# Side-chain preferences of a helical minibinder against bacterial GDP-mannose pyrophosphatase

The surface that the binder covered on bacterial GDP-mannose pyrophosphatase consisted mostly of strands and loops. Aliphatic side chains formed a hydrophobic patch at its centre, bordered by acidic residues and by backbone groups available for hydrogen bonding. The binder, a 69-residue miniprotein, met this surface with two helices.

Target sequence: MPDAAPQRIGTRRAYHGRLLEVEVETLEAPDGRRFDLEIIRHPGAAAVVPLLSDPGADDPRVLLLRQFRHAAAARLWEIPAGVLEEGEEPLACARRELAEETGATARSIDHLTTFYTTPGFTDEQIHLFVATGIEVGEPSHEHDEFIEVQVVALREALTMIRDGTIVDGKSIVALLYLAGFRLGL

Starting binder sequence: GPLSPEDERAERRRTARRQLKILKGYLEVLEEDLARAEAKGASKARLKALRDRIERQEDMIDEIEDFLS

Modelled complex:
């Protein structure tokens, strides 16, 4: 017999920052059991795989970033991504972040999938896209000396996922989704 | 604070080297696309479009290399 979901019977704001809001919600299960959950509210993000090769390439090329992430204390391999601005559509965000982080523009940007990153404690969703018809020119932002952009063969990126070189969740999901469900690799 | 002229010049050169790496990597992709299109007998219009993109990419690379020289 399926059970009804717990109901929120209380909430308080534990932290309110520029990006994140932390709430503590008190829930009541259908059996009357009560418990607290710490919930991180997040505005959401968009990320994009810049696919440089024309259709039919045996080993398509993509752009990847190497970016220092303070929370991980390491430089990580990632696809271009950023947080949605207020009122910004995810596709517009993907296009903006592609240009800002790589200097690339795209003729077409298509949705791959959307996923919750860690729904056990946050409502963060990331909207994943693939960009095609790429033109690479001058970067739109100049002060980001912590981001390096490289052309990487997609099959090499898959090897990097397999051996733990790429450990960024959204990048793993997007690259595998594209390779498996879009390109049949 | 504001960067000294010396530091601004150094930053511009680092940005240019990063950009050059991206443009050269993309040039290789365009050359691969052209070779595949030629092997498959693509239209003259498609081949010209690829050659024109390659020329633009080479021009950008040359400009940056001149700046860095």
């Amino acid at each position: 017999m399926p059970d009804a979901a717990p109901q929120r019977i209380g909430t308080r704001r534990a932290y309110h920052g520029r990006l994140l809001e932390v709430e503590v919600e008190t829930l009541e299960a259908p059996d009357g059991r009560r418990f607290d959950l710490e919930i991180i509210r997040h505005p959401g993000a968009a990320a994009v795989v810049p696919l440089l090769s024309d259709p039919g390439a045996d080993d398509p090329r993509v752009l990847l970033l190497r970016q220092f992430r303070h929370a991980a204390a390491a430089r990580l391999w990632e696809i271009p991504a950023g947080v949605l601005e207020e009122g910004e559509e995810p596709l517009a965000c993907a296009r903006r972040e592609l240009a800002e982080e790589t200097g690339a523009t795209a003729r077409s940007i298509d949705h791959l999938t959307t996923f919750y990153t860690t729904p056990g404690f946050t409502d963060e969703q990331i909207h994943l896209f693939v960009a095609t018809g790429i033109e690479v020119g001058e970067p739109s932002h100049e002060h980001d000396e912590f981001i390096e952009v490289q052309v990487v063969a997609l099959r090499e990126a898959l090897t990097m996922i397999r051996d733990g070189t790429i450990v960024d969740g959204k990048s793993i999901v997007a690259l595998l989704y594209l390779a498996g469900f879009r390109l049949g690799l | 604070g504001p960067l000294s002229p010396e530091d601004e010049r150094a930053e511009r050169r680092r940005t240019a080297r990063r950009q050059l790496k991206i443009l050269k990597g993309y040039l290789e992709v365009l050359e691969e696309d052209l070779a595949r299109a030629e092997a498959k007998g693509a239209s003259k219009a498609r081949l010209k479009a690829l050659r024109d993109r390659i020329e633009r990419q080479e021009d950008m690379i040359d400009e940056i290399e001149d700046f860095l020289s």

In the starting complex, the binder's first helix laid Ile22, Leu23, Tyr26 and Val29 across the patch formed by target Leu52, Ile134, Val136 and Val149. Its second helix supplied Arg46 and Arg56, which formed salt bridges with target Asp54 and Glu135, respectively.

All structures and binding outcomes described here were predicted by computer, and none was measured. Each design was made from the best variant so far, the incumbent, and compared with it. Residues belong to the binder unless assigned to the target.

(1) Gln19Arg was predicted to boost binding and became the incumbent. On the first helix, Gln19 had simply rested against target Pro139. The longer arginine lay along the target loop from Gly137 to Pro139 and hydrogen-bonded to the Gly137 backbone. Fuller contact with this loop may have helped in this background, although that need not imply a requirement for arginine.

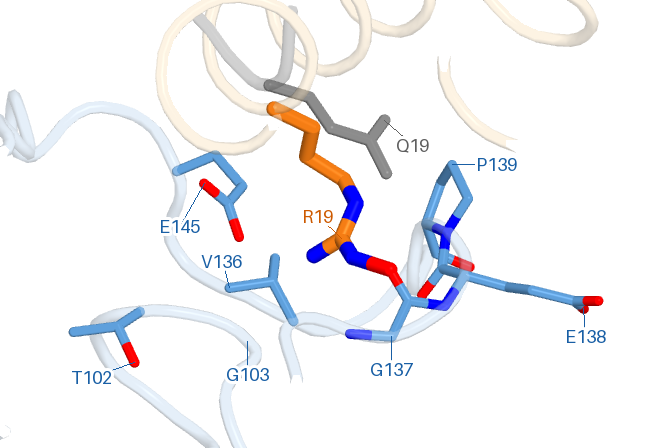
Gln19Arg beside target Gly137, Glu138 and Pro139, with the old side chain in gray, the new one in orange and target residues in blue. These views use one predicted model apiece and draw its polar contacts as dashes; some don't hold up in repeat predictions, and the text doesn't count them.

(2) Thr15Asn left predicted binding about the same, and the incumbent stayed. Thr15, on the first helix, had made no steady contact with the target, whereas asparagine hydrogen-bonded to target Glu142. Binder Glu11 also came near that glutamate, so repulsion between like charges may have offset the new bond.

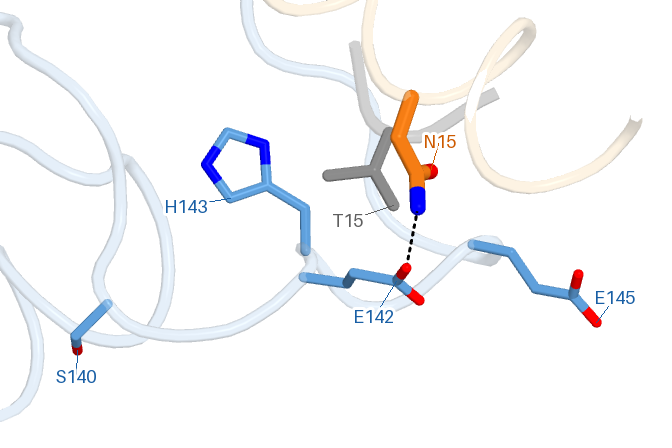
Thr15Asn near target Ser140, Glu142 and His143.

(3) Arg36Trp caused a large predicted loss and was discarded. Late in the first helix, Arg36 had leaned against the target loop at Gly56 and Ala57. The tryptophan could not be placed reliably, so no new contacts could account for the result. A rigid, bulky ring may be harder to fit there than a flexible, charged chain.

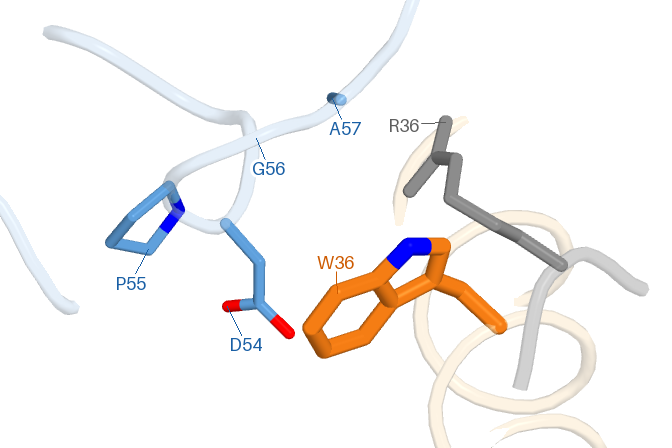
Arg36Trp beside the target loop from Asp54 to Ala57.

(4) With Leu23Val/Tyr26Leu, the modelled interaction became much stronger, and both mutations were carried forward. At the central patch, Val23 preserved the contact with target Val136. Leu26 still met target Leu52 and Ile134 and added Glu135, while giving up the tyrosine's contact with Val136 and its hydrogen bond to the Ile134 backbone. Nearby, binder Lys21 exchanged a salt bridge with target Glu148 for a bond to the backbone of target Val149. Smaller aliphatic side chains may have seated the helix better, but their separate contributions were unresolved.

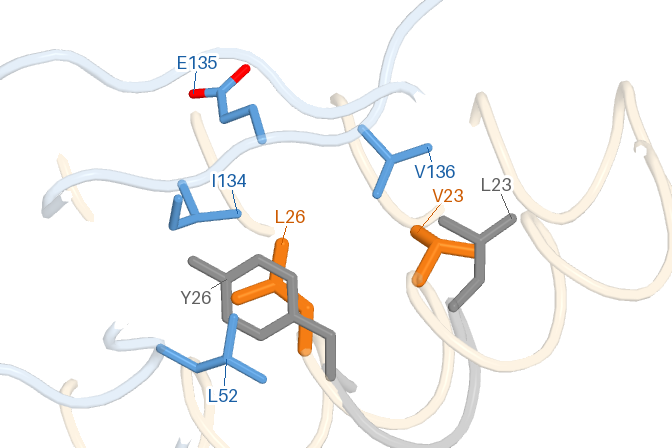
Leu23Val/Tyr26Leu against target Leu52, Ile134, Glu135 and Val136.

(5) Ile22Val/Leu26Glu was predicted to diminish binding sharply and was not retained. Ile22 had reached target Leu63, Thr102, Val136 and Val149, of which valine kept only Val136 and Val149. Glu26 hydrogen-bonded to the backbone of target Val136 but abandoned the leucine's contacts with Leu52, Ile134 and Glu135. The pair probably suffered from thinner hydrophobic packing and from the cost of stripping water from a carboxylate in a nonpolar site.

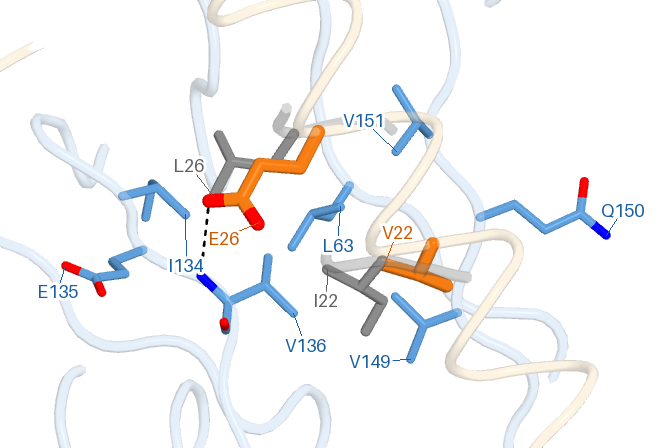
Ile22Val/Leu26Glu among target Leu63, Ile134, Val136 and Val149.

(6) Arg53Thr/Arg56Lys was expected to hurt binding, so both arginines remained. From the second helix, Arg53 had touched target Gly133 and bonded to the Ile134 backbone, and each arginine had formed a salt bridge with target Glu135. Threonine merely rested against that glutamate, and lysine scarcely reached it. The long reach and hydrogen-bonding capacity of arginine plausibly suited this acidic edge, although neither mutation was tested alone.

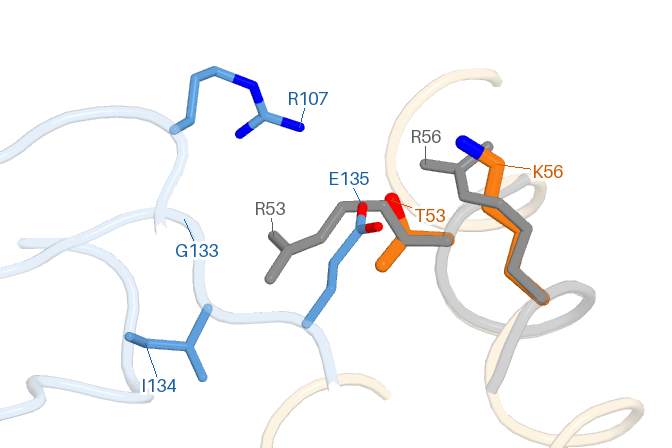
Arg53Thr/Arg56Lys near target Gly133, Ile134 and Glu135.

(7) Arg14Trp/Met60Ile made no appreciable difference to the modelled interaction and was set aside. Arg14 had lacked a steady partner in the incumbent, while tryptophan lay against target Glu145 and Glu148 and bonded to the Glu145 backbone. On the second helix, Ile60 kept the methionine's contact with target Gly137 but lost Val136. The changes may have cancelled, or each may have mattered little.

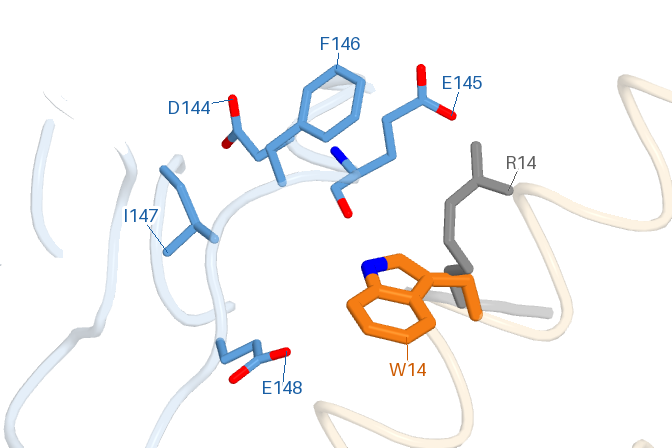
Arg14Trp near target Glu145, Ile147 and Glu148.

(8) Arg18Lys was essentially neutral for predicted binding, leaving the incumbent in place. Lysine preserved the hydrogen bond from the first helix to the backbone of target Ile147, but not the arginine's packing against Ile147 and Val149. Binder Lys21 also lost its hold on target Val149. The surrendered contacts therefore appeared dispensable in this setting.

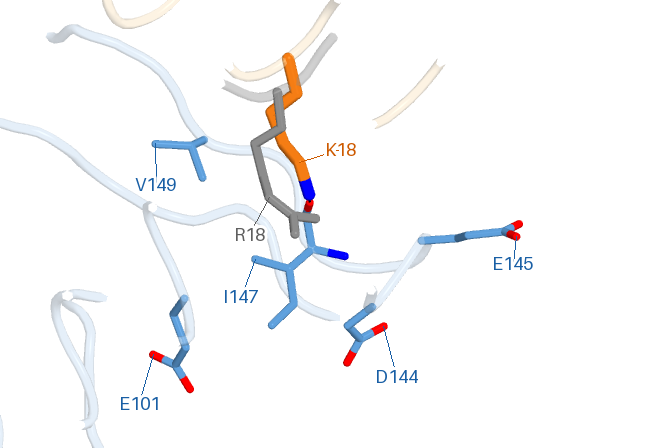
Arg18Lys beside target Ile147 and Val149.

(9) Arg19Gln/Leu26Val brought neither a predicted gain nor a loss and was not adopted. Glutamine retained the arginine's contacts with target Gly137 and Pro139 and added a hydrogen bond to the backbone of target Thr102. The shorter Val26 reached target Leu52 but no longer Ile134 or Glu135. Better hydrogen bonding at one position may have balanced poorer packing at the other.

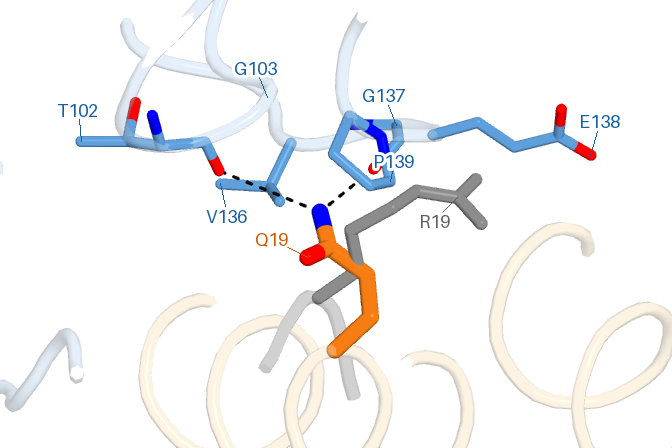
Arg19Gln among target Thr102, Gly137 and Pro139.

(10) Glu11Ile/Leu26Ile weakened the modelled interaction, and the incumbent stood. Early in the first helix, Ile11 removed a negative charge from the vicinity of target Asp144 but only grazed Glu145. Ile26 held target Ile134 while losing Leu52 and Glu135. Because leucine and isoleucine are equal in size, side-chain shape may have mattered at the patch, though a contribution from position 11 could not be excluded.

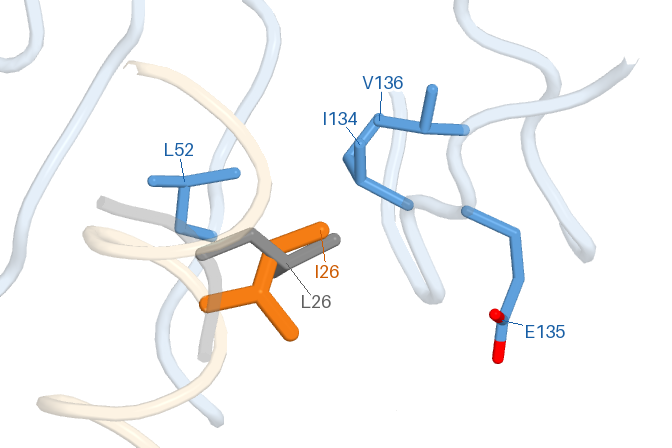
Leu26Ile against target Leu52, Ile134 and Glu135.

(11) After Asp33Thr/Arg56Glu, predicted binding was much as before, and neither mutation was kept. Asp33 had bonded to the backbone of target Asp54 despite their like charges, and threonine offered that residue an uncharged hydrogen-bonding partner. Glu56 lost the salt bridge to target Glu135. Elsewhere, binder Arg36 replaced Arg46 in pairing with target Asp54, and binder Glu28 paired with target Arg61. This rearrangement of charges may have compensated for the lost bridges.

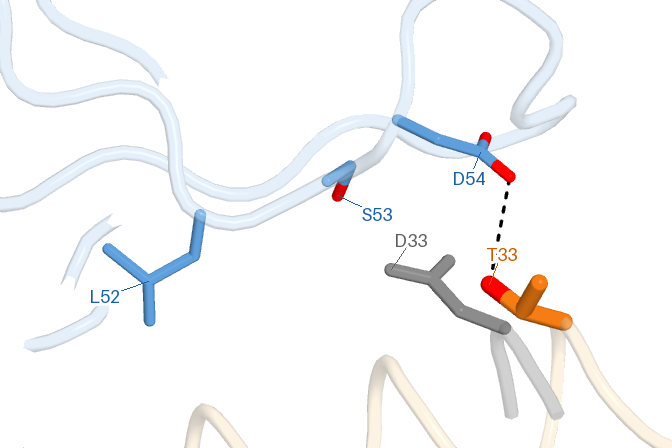
Asp33Thr beside target Leu52, Ser53 and Asp54.

(12) Glu11Arg/Arg19Ala was expected neither to help nor to hurt, so the incumbent was unchanged. Arg11 relieved the like-charge approach to target Asp144 but made only glancing contact with His141. Ala19 still touched target Pro139, without the arginine's bond to the Gly137 backbone. That bond thus seemed inessential, at least when position 11 changed with it.

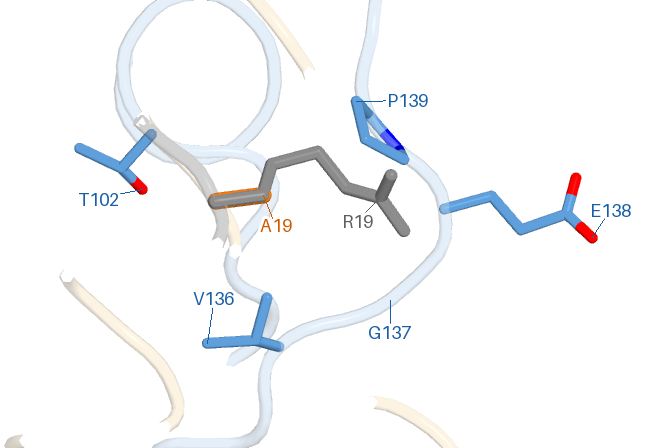
Arg19Ala near target Gly137, Glu138 and Pro139.

(13) With Lys21Val/Gly25Leu, the modelled interaction held roughly level, and the design was not pursued. Val21 stayed against target Val149 but could not reproduce the lysine's hydrogen bond to its backbone. Leu25 settled against target Val151, which glycine had hardly approached. Extra hydrophobic contact along this strand apparently offered no net advantage.

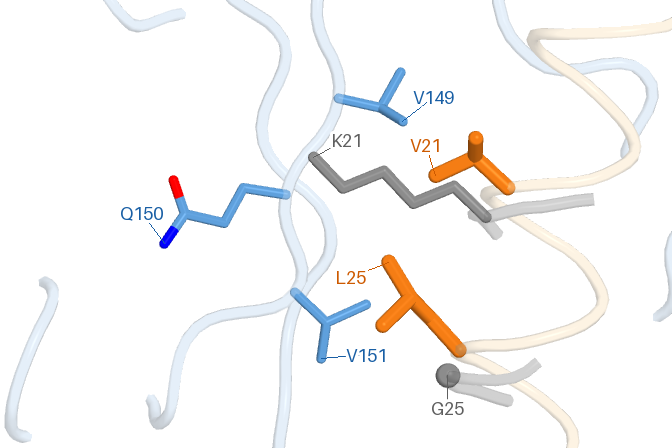
Lys21Val/Gly25Leu along target Val149, Gln150 and Val151.

(14) Arg18His/Asp33Ile produced a large predicted loss and was rejected. Histidine kept the bond to the backbone of target Ile147, although its packing shifted from Ile147 and Val149 to Glu148. Ile33 lay against target Ser53 and Asp54 without the aspartate's hydrogen bond. A nonpolar side chain may have been ill suited to this polar loop, but the histidine could also have contributed.

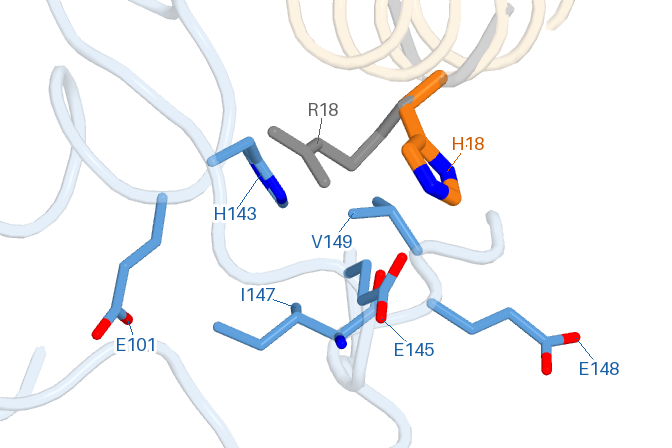
Arg18His beside target Ile147, Glu148 and Val149.

(15) Arg19Leu/Arg53Lys made the modelled interaction much weaker and was dropped. Leu19 maintained contact with target Pro139 but lost the bond to Gly137. Lys53 still bonded to the backbone of target Ile134, yet it neither touched Gly133 nor formed a salt bridge with Glu135. Since design 12 had tolerated the missing bond at position 19, and design 6 had also suffered on replacing Arg53, that arginine was a plausible but unproven factor.

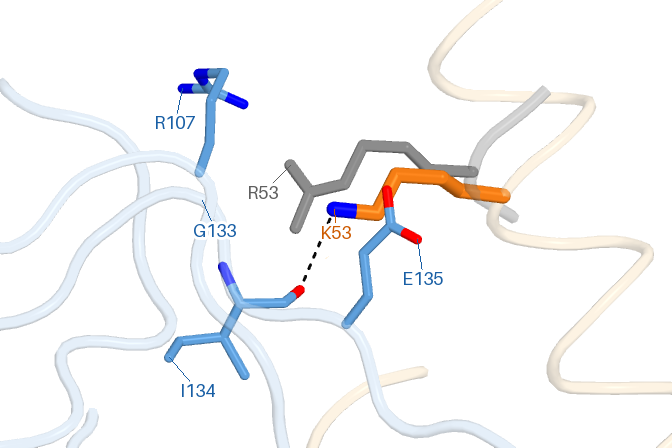
Arg53Lys near target Gly133, Ile134 and Glu135.

(16) Asp33Gln was predicted to diminish binding greatly, and aspartate was retained. Like aspartate, glutamine touched target Asp54 and bonded to its backbone, and it also removed an apparent charge repulsion. The contacts therefore did not explain the result. Together with the threonine in design 11, it suggested that this position might prefer a short polar side chain.

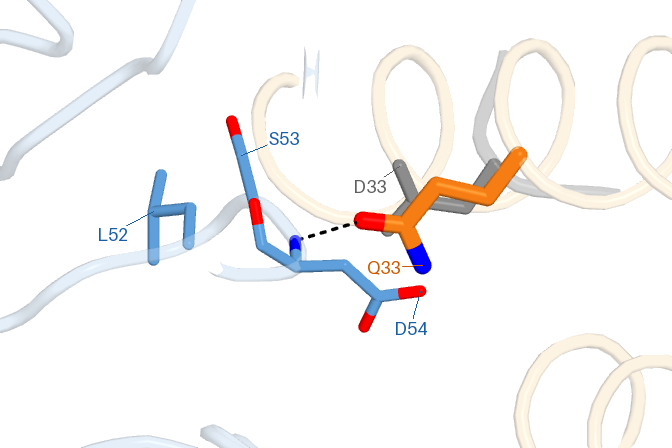
Asp33Gln beside target Leu52, Ser53 and Asp54.

(17) Arg12Met/Arg19Gln gave a predicted gain and became the incumbent. Arg12 had made no steady contact, whereas methionine stretched along target Pro139, Ser140 and His141. Gln19 kept the bond to target Gly137 and the contact with Pro139, and also nestled against Thr102, Gly103 and Val136. Binder Ala16 and Ile64 closed in on target Pro139 as well. Enclosing the nonpolar proline ring probably helped, although neither mutation was isolated in this background.

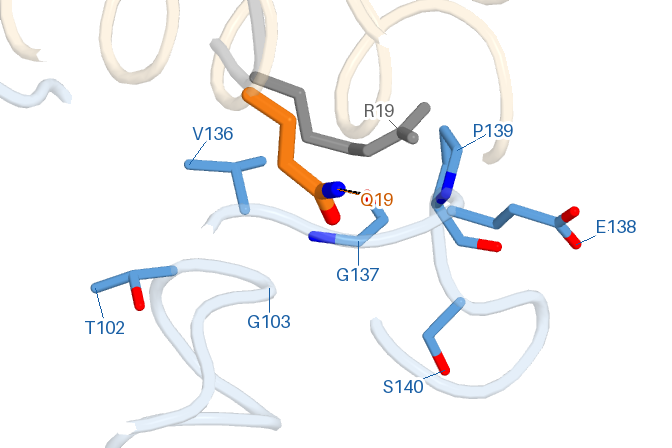
Arg19Gln among target Thr102, Gly103, Val136, Gly137 and Pro139.

(18) Ile22Val alone was expected to hurt binding and was not kept. As in design 5, valine held target Val136 and Val149 but fell short of Leu63 and Thr102. Binder Met12 also lost its contacts along the target loop. The additional carbon of isoleucine probably helped to fill the central patch, and new contacts from binder Gln19 and Leu26 did not make up for its absence.

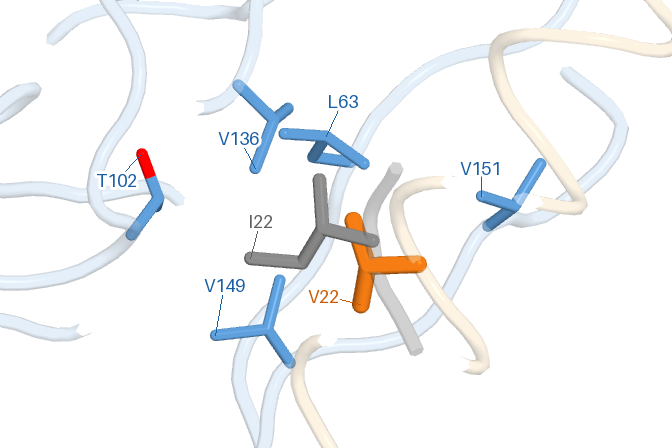
Ile22Val among target Leu63, Thr102, Val136 and Val149.

Design 17 ranked best overall, with a large predicted gain over the start and a confidently modelled interface. Because position 19 had returned to glutamine, its net mutations were Arg12Met/Leu23Val/Tyr26Leu.

Final binder sequence: GPLSPEDERAEMRRTARRQLKIVKGLLEVLEEDLARAEAKGASKARLKALRDRIERQEDMIDEIEDFLS

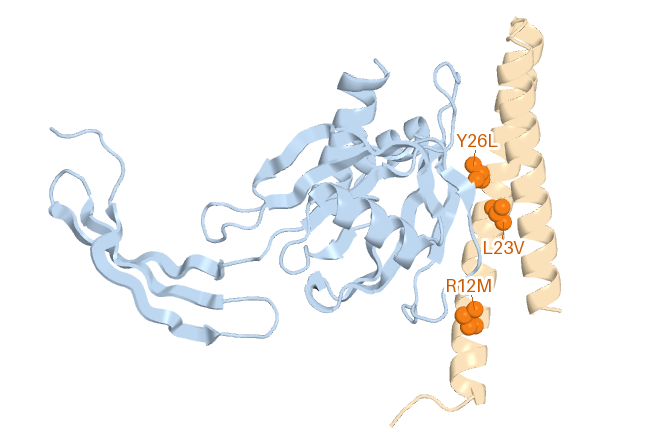
The final complex, with the target in pale blue, the binder in pale orange and the side chains that differ from the start as orange spheres.

For this target, the predictions favored a closely fitted aliphatic centre on the binder's first helix: isoleucine at 22 reaching target Leu63 and Thr102, valine at 23 against target Val136, and leucine at 26 spanning target Leu52 and Ile134. They also favored enclosing target Pro139 with the combination of Met12 and Gln19, although position 19 accepted several side chains depending on the accompanying mutation. At the acidic border, the preferred arrangement was a short polar residue at 33 beside target Asp54, arginine at 36, and arginine at 53 engaging target Ile134 and Glu135.

The predictions disfavored shortening Ile22, lengthening Asp33 to glutamine and placing tryptophan at 36. Less certainly, because the evidence came from paired mutations, they also disfavored glutamate or isoleucine at 26, isoleucine at 33 and replacement of Arg53. Designs that added peripheral contacts at 14, 15 or 25 brought no predicted gain, so the fit of side chains at the central patch and its neighboring loops appeared to matter more than simply extending the interface.